Minibinder variants against an Actinomycetes IrrE N-terminal-like domain-containing protein

Target sequence, possibly one domain of the protein: MYGVSQFEDGPSVRDYDPWEHAAMLGLPIVFRHDLPDAAMVACYSEEHGAVFVRPDLHGAVERCAIAHEIVHFEHGDVGSSPAQEERADRIAARRLIRPRRLDELAGVTEDPAVVALELHVTEKVMRTHLRMLRHATVERRG

Starting minibinder, 66 residues: NSKGKKFYVSIRSAESGIRVSVYVKSEKEAAEVVKIFKKYRDDIEKILEELEKKGYHDYEVEEVKR

Predicted complex (target, then binder):
């Protein structure tokens, strides 16, 4: 399927893999317990050119955390601002949730927590995605 | 017990899909491994050679499917 548009969503399209994406970017991932904030599960360090991640995270948490920090790397984010965090959340959610997979699950359940489990994402990522859909609808009406 | 004390640094080669993970004991060692990974990126042979040369023997090599 080389040469096909990367935004194509169909049966042969693989789920977004933050590890593969980090590899393509040459972005090392360092697992460590002592992150700058005790509540933090991951961060991007521009100084070190690497993503720091807490070890022993549940798979979905790790996956979503790496996807989020990749966005900070891609945009050269330094420090933390609400706008930068919102952008990272939105871009990561769009990468992590395939529209086709979401449509398939809509026929099975409407519980966002169950959908998040099936998509291997956190509830936060699922809520972010749903908020983006609602926002896009309102803007088209306005 | 070393479980809560390990740092480990991972990189996956985009070309081969091979992942290298290096277990180290300190932030200083982790930073050195990061530099090795960034310098050689997809050259897994050079990465492993440099790790061995600098005494980083506690590593794993895994083929990850795409």
């Amino acid at each position: 399927m080389y040469g096909v548009s990367q935004f194509e969503d169909g049966p042969s399209v693989r789920d977004y893999d933050p590890w593969e994406h980090a590899a393509m970017l040459g972005l090392p991932i360092v697992f460590r317990h002592d992150l700058p904030d005790a509540a933090m599960v991951a961060c991007y360090s521009e100084e070190h050119g690497a993503v720091f991640v807490r070890p022993d995270l549940h798979g979905a948490v790790e996956r979503c955390a790496i996807a989020h920090e990749i966005v900070h790397f891609e945009h050269g984010d330094v420090g933390s601002s609400p706008a930068q965090e919102e952008r990272a959340d939105r871009i990561a959610a769009r990468r992590l949730i395939r529209p086709r997979r979401l449509d398939e699950l809509a026929g099975v359940t409407e519980d966002p927590a169950v959908v998040a489990l099936e998509l291997h994402v956190t509830e936060k990522v699922m809520r972010t995605h749903l908020r983006m859909l609602r926002h896009a609808t309102v803007e088209r009406r306005g | 017990n070393s479980k809560g004390k390990k740092f480990y640094v991972s990189i996956r080669s985009a070309e081969s899909g091979i992942r290298v993970s290096v277990y180290v004991k300190s932030e200083k060692e982790a930073a050195e491994v990061v530099k090795i990974f960034k310098k050689y990126r997809d050259d897994i042979e050079k990465i492993l050679e440099e790790l061995e040369k600098k005494g980083y023997h506690d590593y794993e090599v895994e083929e990850v499917k795409r």

The site on the target combined a helix (W19, E20, A23 to L25), strands (I29 to R32, G49, A50, F52) and loops (R14, D17, G26 to P28, D34, H48). All structures and binding changes described here were predicted by computation, and none was observed experimentally. Each design was made by swapping binder residues in the parent, meaning the best design up to that point. The first parent was the starting sequence, which could not be placed on the target with confidence.

E27W, in the binder's first helix, ranked worse than the start. It exchanged an acid for a large aromatic ring. Neither version had a reliable pose, so contacts could not explain the difference, and the swap was dropped.

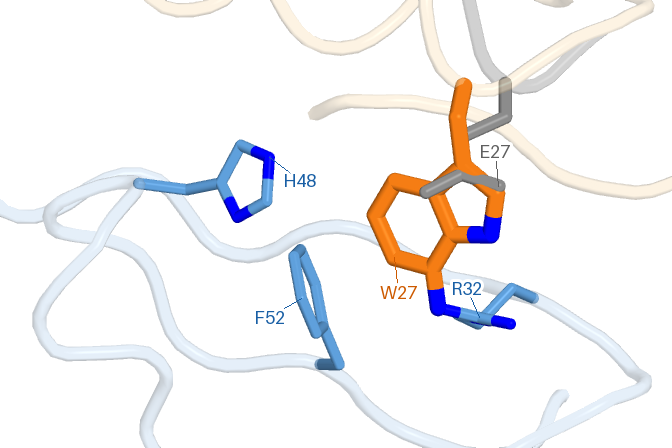
E27W near target R32, H48 and F52, with the old side chain in gray, the new one in orange and target residues in blue. Throughout, dashed lines are the polar contacts of just the one model drawn; the text follows the consensus of the predictions, so the two can differ.

R12S/R19H/K38N was inferior to the start by the score. The swaps removed positive charges from the binder's first strand, second strand and first helix, respectively. Placement remained uncertain, leaving no structural explanation, and the start stayed the parent.

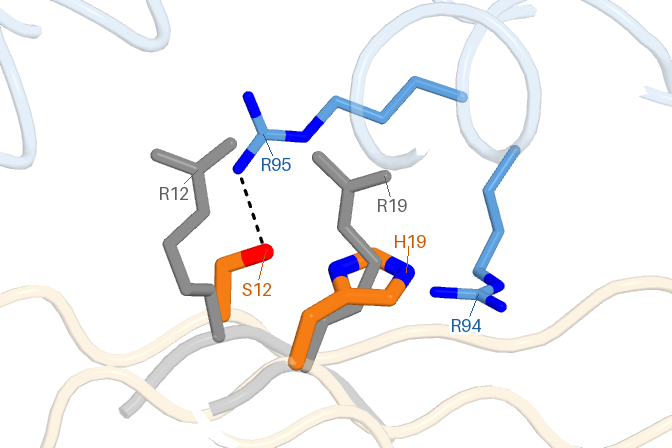
R12S and R19H near target R94 and R95, with the old binder laid onto the new pose.

K6Y/R19V was predicted to be neutral. Two basic residues in the binder's strands became an aromatic and a branched hydrophobic residue. Both types generally suit strands, but the design still lacked a dependable pose and was not kept.

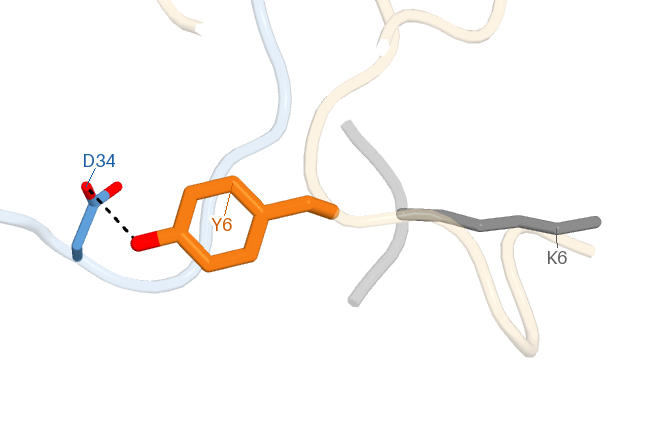
K6Y beside target D34.

Y8M/E27F ranked far better and became the parent. The binder now had a defined pose. Its M8, in the first strand, formed a backbone hydrogen bond with target F31 and lay against that residue, as expected of paired strands. From the helix, F27 rested against target R32, H48 and F52. A flexible methionine may have eased the strand pairing while the phenyl ring covered a partly aromatic patch, but the two contributions could not be separated.

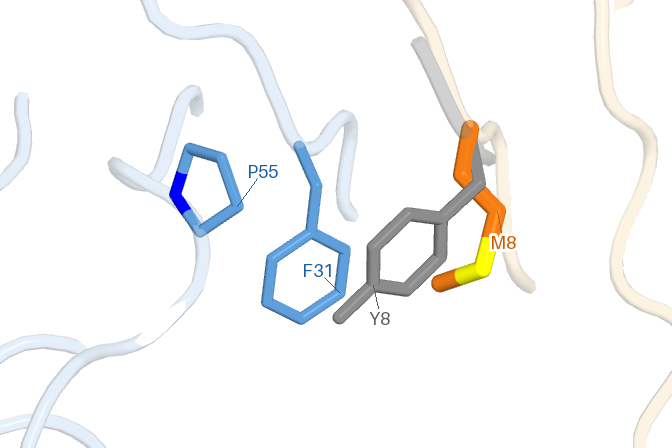
Y8M with target F31 and P55.

F27S/K38G/R41V was predicted to be strongly deleterious. In the parent, F27 met target R32, H48 and F52, K38 leaned on target P28, and the loop residue R41 grazed target M24 to G26. The variant could no longer be placed reliably. Lost side-chain surface and a helix-weakening glycine were both plausible causes, and none of the swaps was retained.

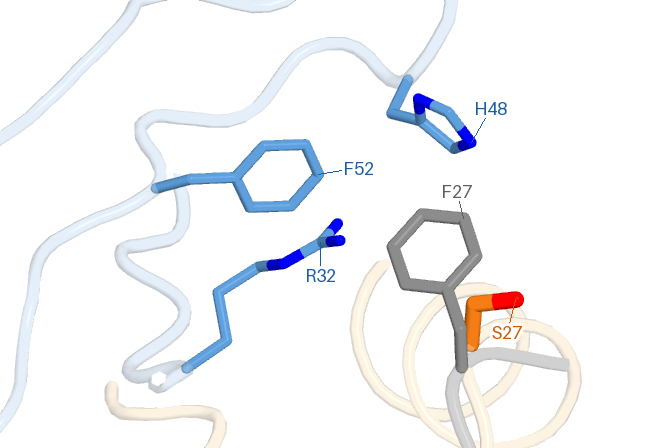
F27S with target R32, H48 and F52.

M8Y/I11N ranked far worse than the parent. Both swaps lay in the binder's first strand, where M8 had paired with target F31 and I11 had brushed target G26 and P28. The pose became uncertain even with binder F27 still present. Tyrosine may have fitted poorly, or asparagine, a weak strand former, may have disturbed the pairing. The parent stood.

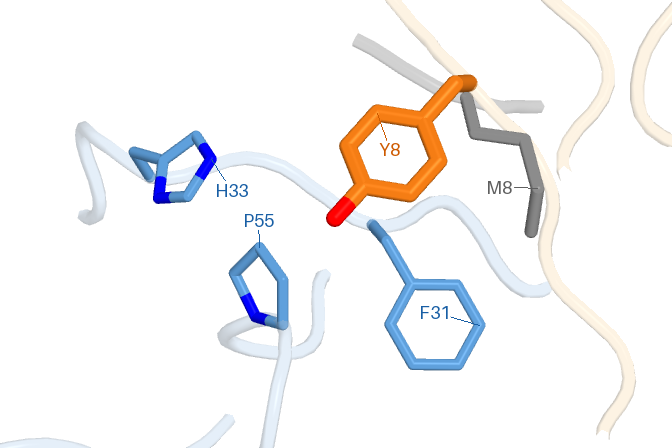
M8Y with target F31, H33 and P55.

The single swap F7D was inferior by the score and was set aside. In the binder's first strand, F7 had lain against target R32 and D34. Aspartate stayed against target R32 and formed a salt bridge with it, but lost contact with target D34. The charge pair apparently did not repay the loss of a broad ring, perhaps partly because that target acid was close by.

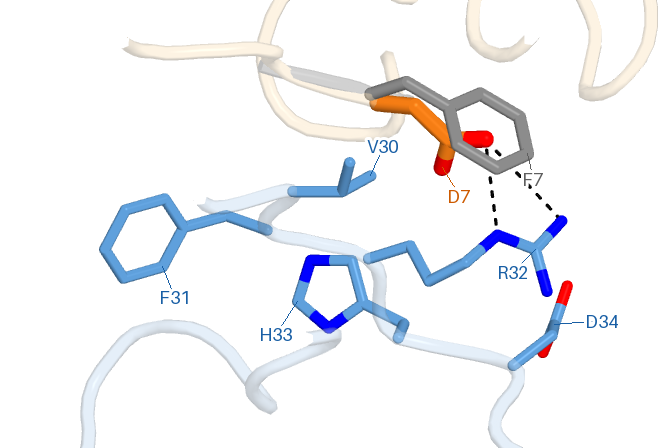
F7D beside the target stretch from V30 to D34.

M8Y/R41F was far inferior to the parent by the score. Y8 preserved the backbone bond and packing with target F31, while F41 met target E20 instead of skimming target M24 to G26. The pose shifted. Binder F7 moved from target R32 to V30, binder V9 left target V30, and binder R12 lost its salt bridge to target D17. New contacts from S10 to target F31 and a salt bridge from R19 to target E62 evidently did not compensate. Neither swap could be blamed alone, and both were dropped.

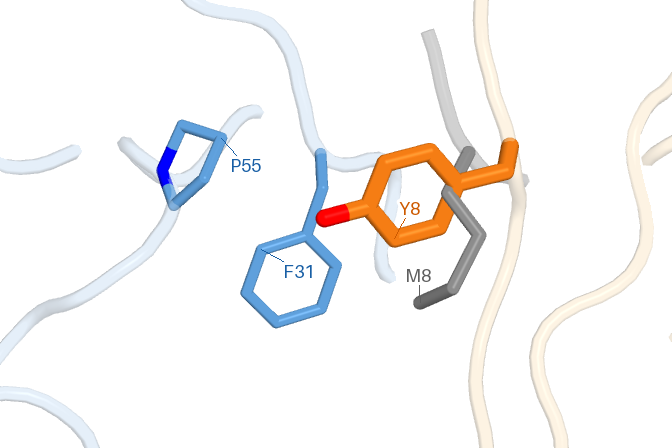
M8Y with target F31 and P55.

V34L, on its own, was predicted to be strongly deleterious. The parent's V34 sat in the helix against target P28 and A50, whereas the leucine variant had no trustworthy placement. Leucine is just one carbon larger but branches differently, which suggested a tight space where shape mattered more than added hydrophobicity. Valine stayed.

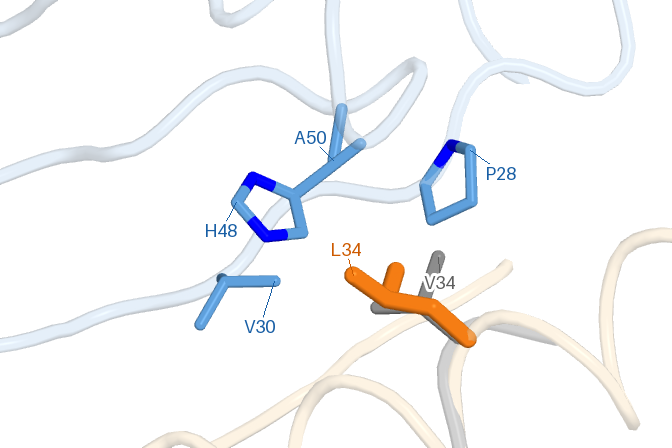
V34L among target P28, V30, H48 and A50.

S10D/A14L/R41Y ranked far worse and was not carried forward. Like the serine before it, strand residue D10 touched target W19 and shared a backbone hydrogen bond with target I29. In the binder's loops, L14 added target E20 to alanine's contacts with target A23 and M24, and Y41 settled against target G26. However, binder R12 lost both its salt bridge to target D17 and its contact with target A23. That loss, or the cost of placing an acid against tryptophan, may have outweighed the extra packing.

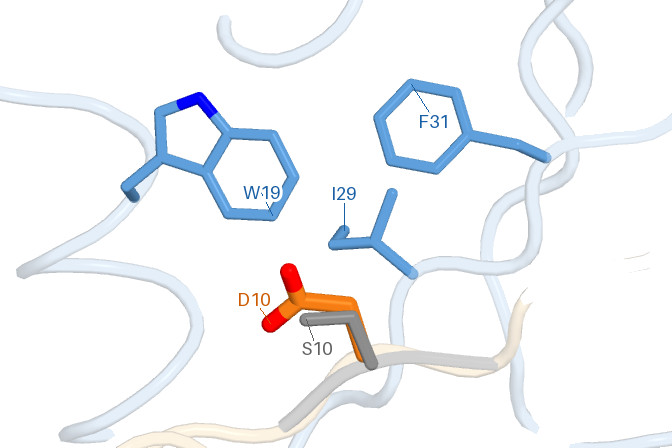
S10D with target W19, I29 and F31.

M8K was predicted to be beneficial, giving a new parent that carried K8 and F27. Lysine kept methionine's backbone hydrogen bond and packing with target F31. Its long aliphatic stem could presumably lie along the ring while its charged tip stayed in water, although the unchanged contacts did not explain the gain.

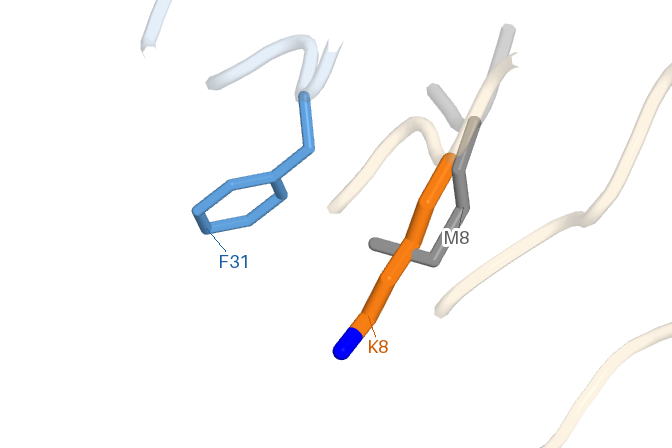
M8K beside target F31.

F27Y ranked far worse than this parent. Tyrosine retained the ring's contacts with target R32, H48 and F52 and added a hydrogen bond to that histidine, while binder F7 lost touch with target D34. The hydroxyl may have been costly to bury or may have nudged the binder, but such small contact changes did not account for so large a drop. The parent kept F27.

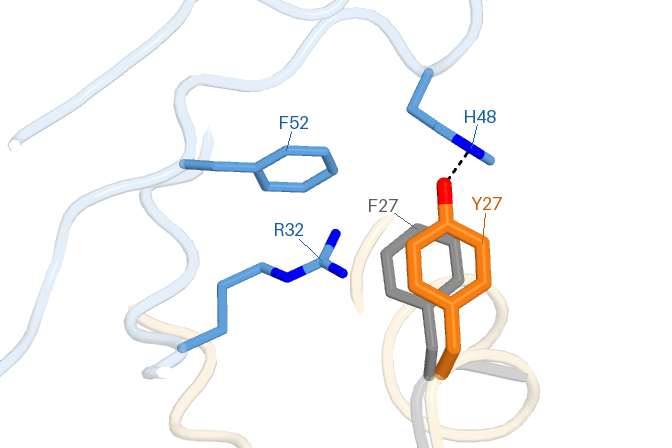
F27Y with target R32, H48 and F52.

By the score, K8R/R12L/F27W was far inferior. R8 engaged target F31 as lysine had. L12 gave up the salt bridge to target D17 and the contact with target E20, lying instead against target W19 and A23. W27 reached target H48 and F52 but no longer R32. Binder F7 also lost target D34, and binder K38 lost a hydrogen bond to the backbone of target H48. The missing charge pair and the bulkier ring were both possible causes, and the design was discarded.

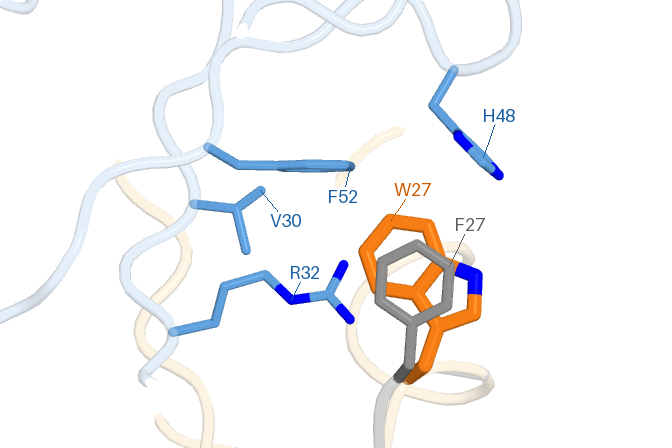
F27W with target V30, R32, H48 and F52.

S10V/A14K/V34A was predicted to be highly deleterious, leaving the parent unchanged. Binder S10 had met target W19 and I29, binder A14 had met target A23 and M24, and binder V34 had met target P28 and A50. With the first two enlarged and the third trimmed, no reliable pose remained. Crowding or an underfilled space could each have contributed.

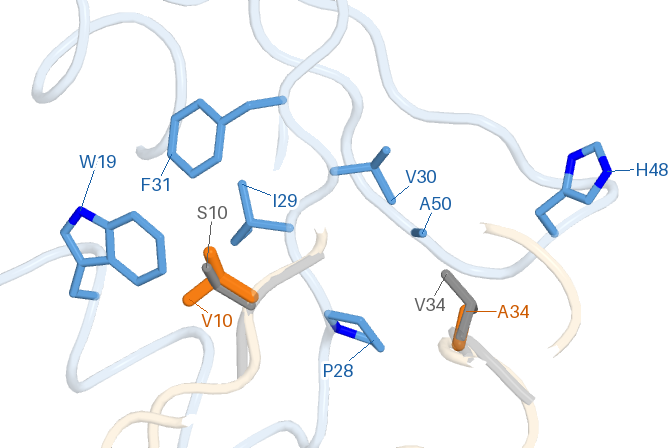
V34A and S10V near target W19, P28, I29 and A50, with the variant laid onto the parent's pose.

I11Y/F27E/A30M was superior by the score and became the parent, with K8 retained. Where I11 had only grazed target G26, Y11 lay across target A23, G26 and P28 and hydrogen-bonded to the backbone of that alanine. In the helix, position 27 returned to glutamate, trading aromatic packing for a salt bridge to target R32. A30 had scarcely reached target V30, but M30 covered target V30, H48 and F52. Binder F7 lost target D34, and binder V34 lost target P28. Methionine appeared to take over much of the patch vacated by the phenyl ring, though no single swap could be credited.

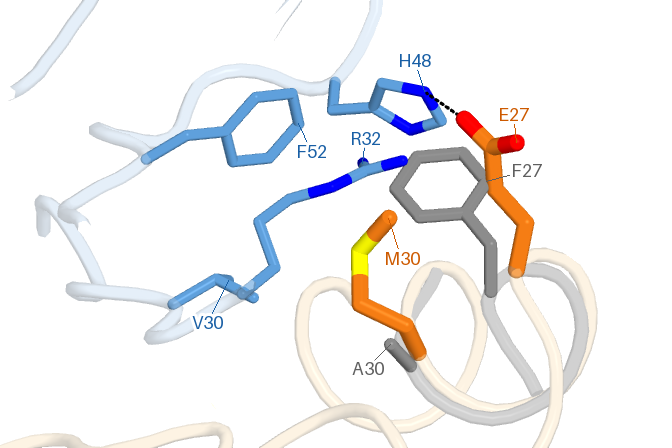
F27E and A30M with target V30, R32, H48 and F52.

R66H ranked about level with the parent and was not adopted. The binder's terminal arginine had formed a salt bridge with target E20 while lying against the like-charged target R14. Histidine made only glancing contact with either. An attraction and a repulsion may have been removed together, roughly cancelling.

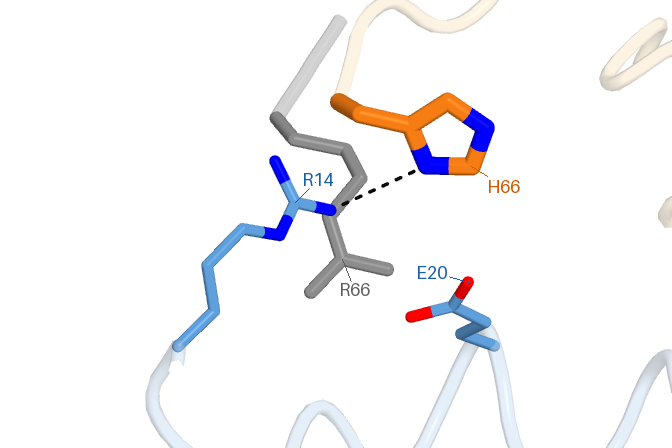
R66H near target R14 and E20, with the old binder laid onto the new pose.

A31N/R41S ranked far worse. Helix position 31 only brushed target H48 before and after the swap. R41, which in this parent hydrogen-bonded to the backbone of target M24 and rested on target G26, became a serine with no lasting target contact. Binder M30 lost target H48 and binder V34 lost target A50, although F7 gained target V30. Losing the loop's anchor, or introducing an asparagine poorly suited to helices, may have loosened the helix from the site. Both swaps were dropped.

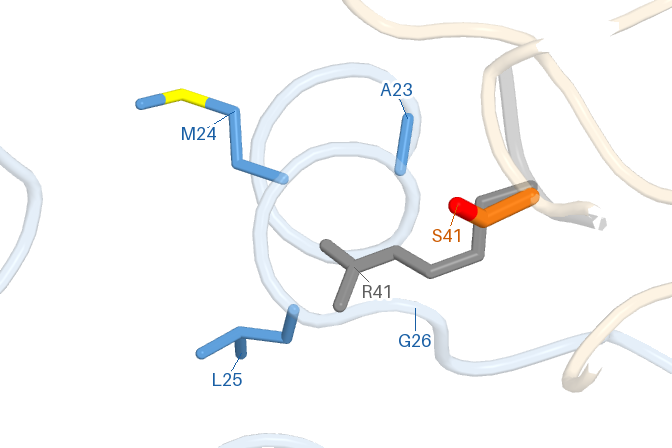
R41S beside target A23, M24, L25 and G26.

A14M was predicted to be neutral, so the parent kept alanine. Methionine preserved the loop's contacts with target A23 and M24 and extended to target E20, while binder K38 gained a hydrogen bond to the backbone of target G49. The position seemed to have room for a longer side chain, but the added contacts brought no predicted advantage.

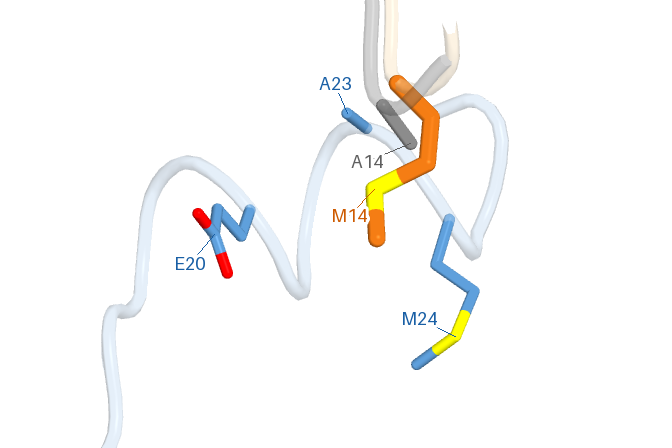
A14M with target E20, A23 and M24.

The best design overall was the parent produced by I11Y/F27E/A30M. Because position 27 had returned to glutamate, it differed from the start only by Y8K/I11Y/A30M. It ranked far better than the start and had a confidently predicted interface.

Final sequence: NSKGKKFKVSYRSAESGIRVSVYVKSEKEMAEVVKIFKKYRDDIEKILEELEKKGYHDYEVEEVKR

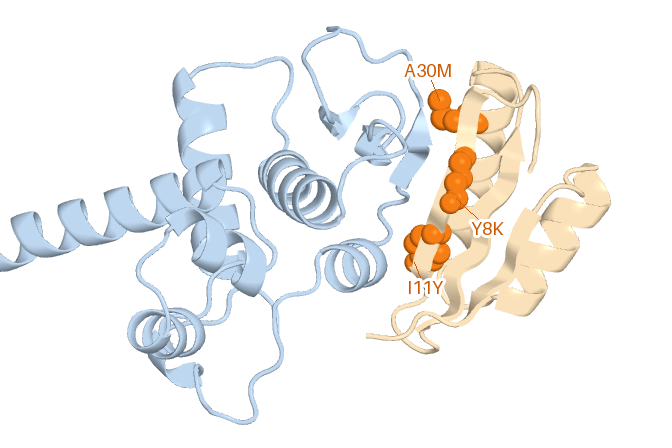
The whole final complex, with the target in pale blue, the binder in pale orange and the side chains that differ from the start as orange spheres.

Overall, the predictions favored a binder strand paired with the target's strand, through backbone hydrogen bonds from binder positions 8 and 10 to target F31 and I29. Along it they favored an aromatic F7 against target R32, a flexible lysine or, less so, methionine at position 8, V9 against target V30, and a small S10 beside target W19. In the best design, Y11 spanned target A23, G26 and P28, and R12 paired with target D17.

On the binder's helix, the predictions favored nonpolar cover for target H48 and F52, supplied either by F27 or, in the best combination, by M30 with E27 paired to target R32. Valine suited position 34 against target A50, binder F37 and K38 lay against target P28, and the long R41 reached the backbone of target M24. Binder positions 14 and 66 tolerated methionine and histidine, respectively.

Single swaps argued against aspartate at binder position 7, leucine at 34, and tyrosine or tryptophan at 27. Combined swaps argued, less directly, against tyrosine at 8 and against replacing binder S10, R12 or R41. An extra hydrogen bond, salt bridge or larger side chain was not enough by itself to improve predicted binding, and the favored designs kept the strand pairing and the helix packing in place together.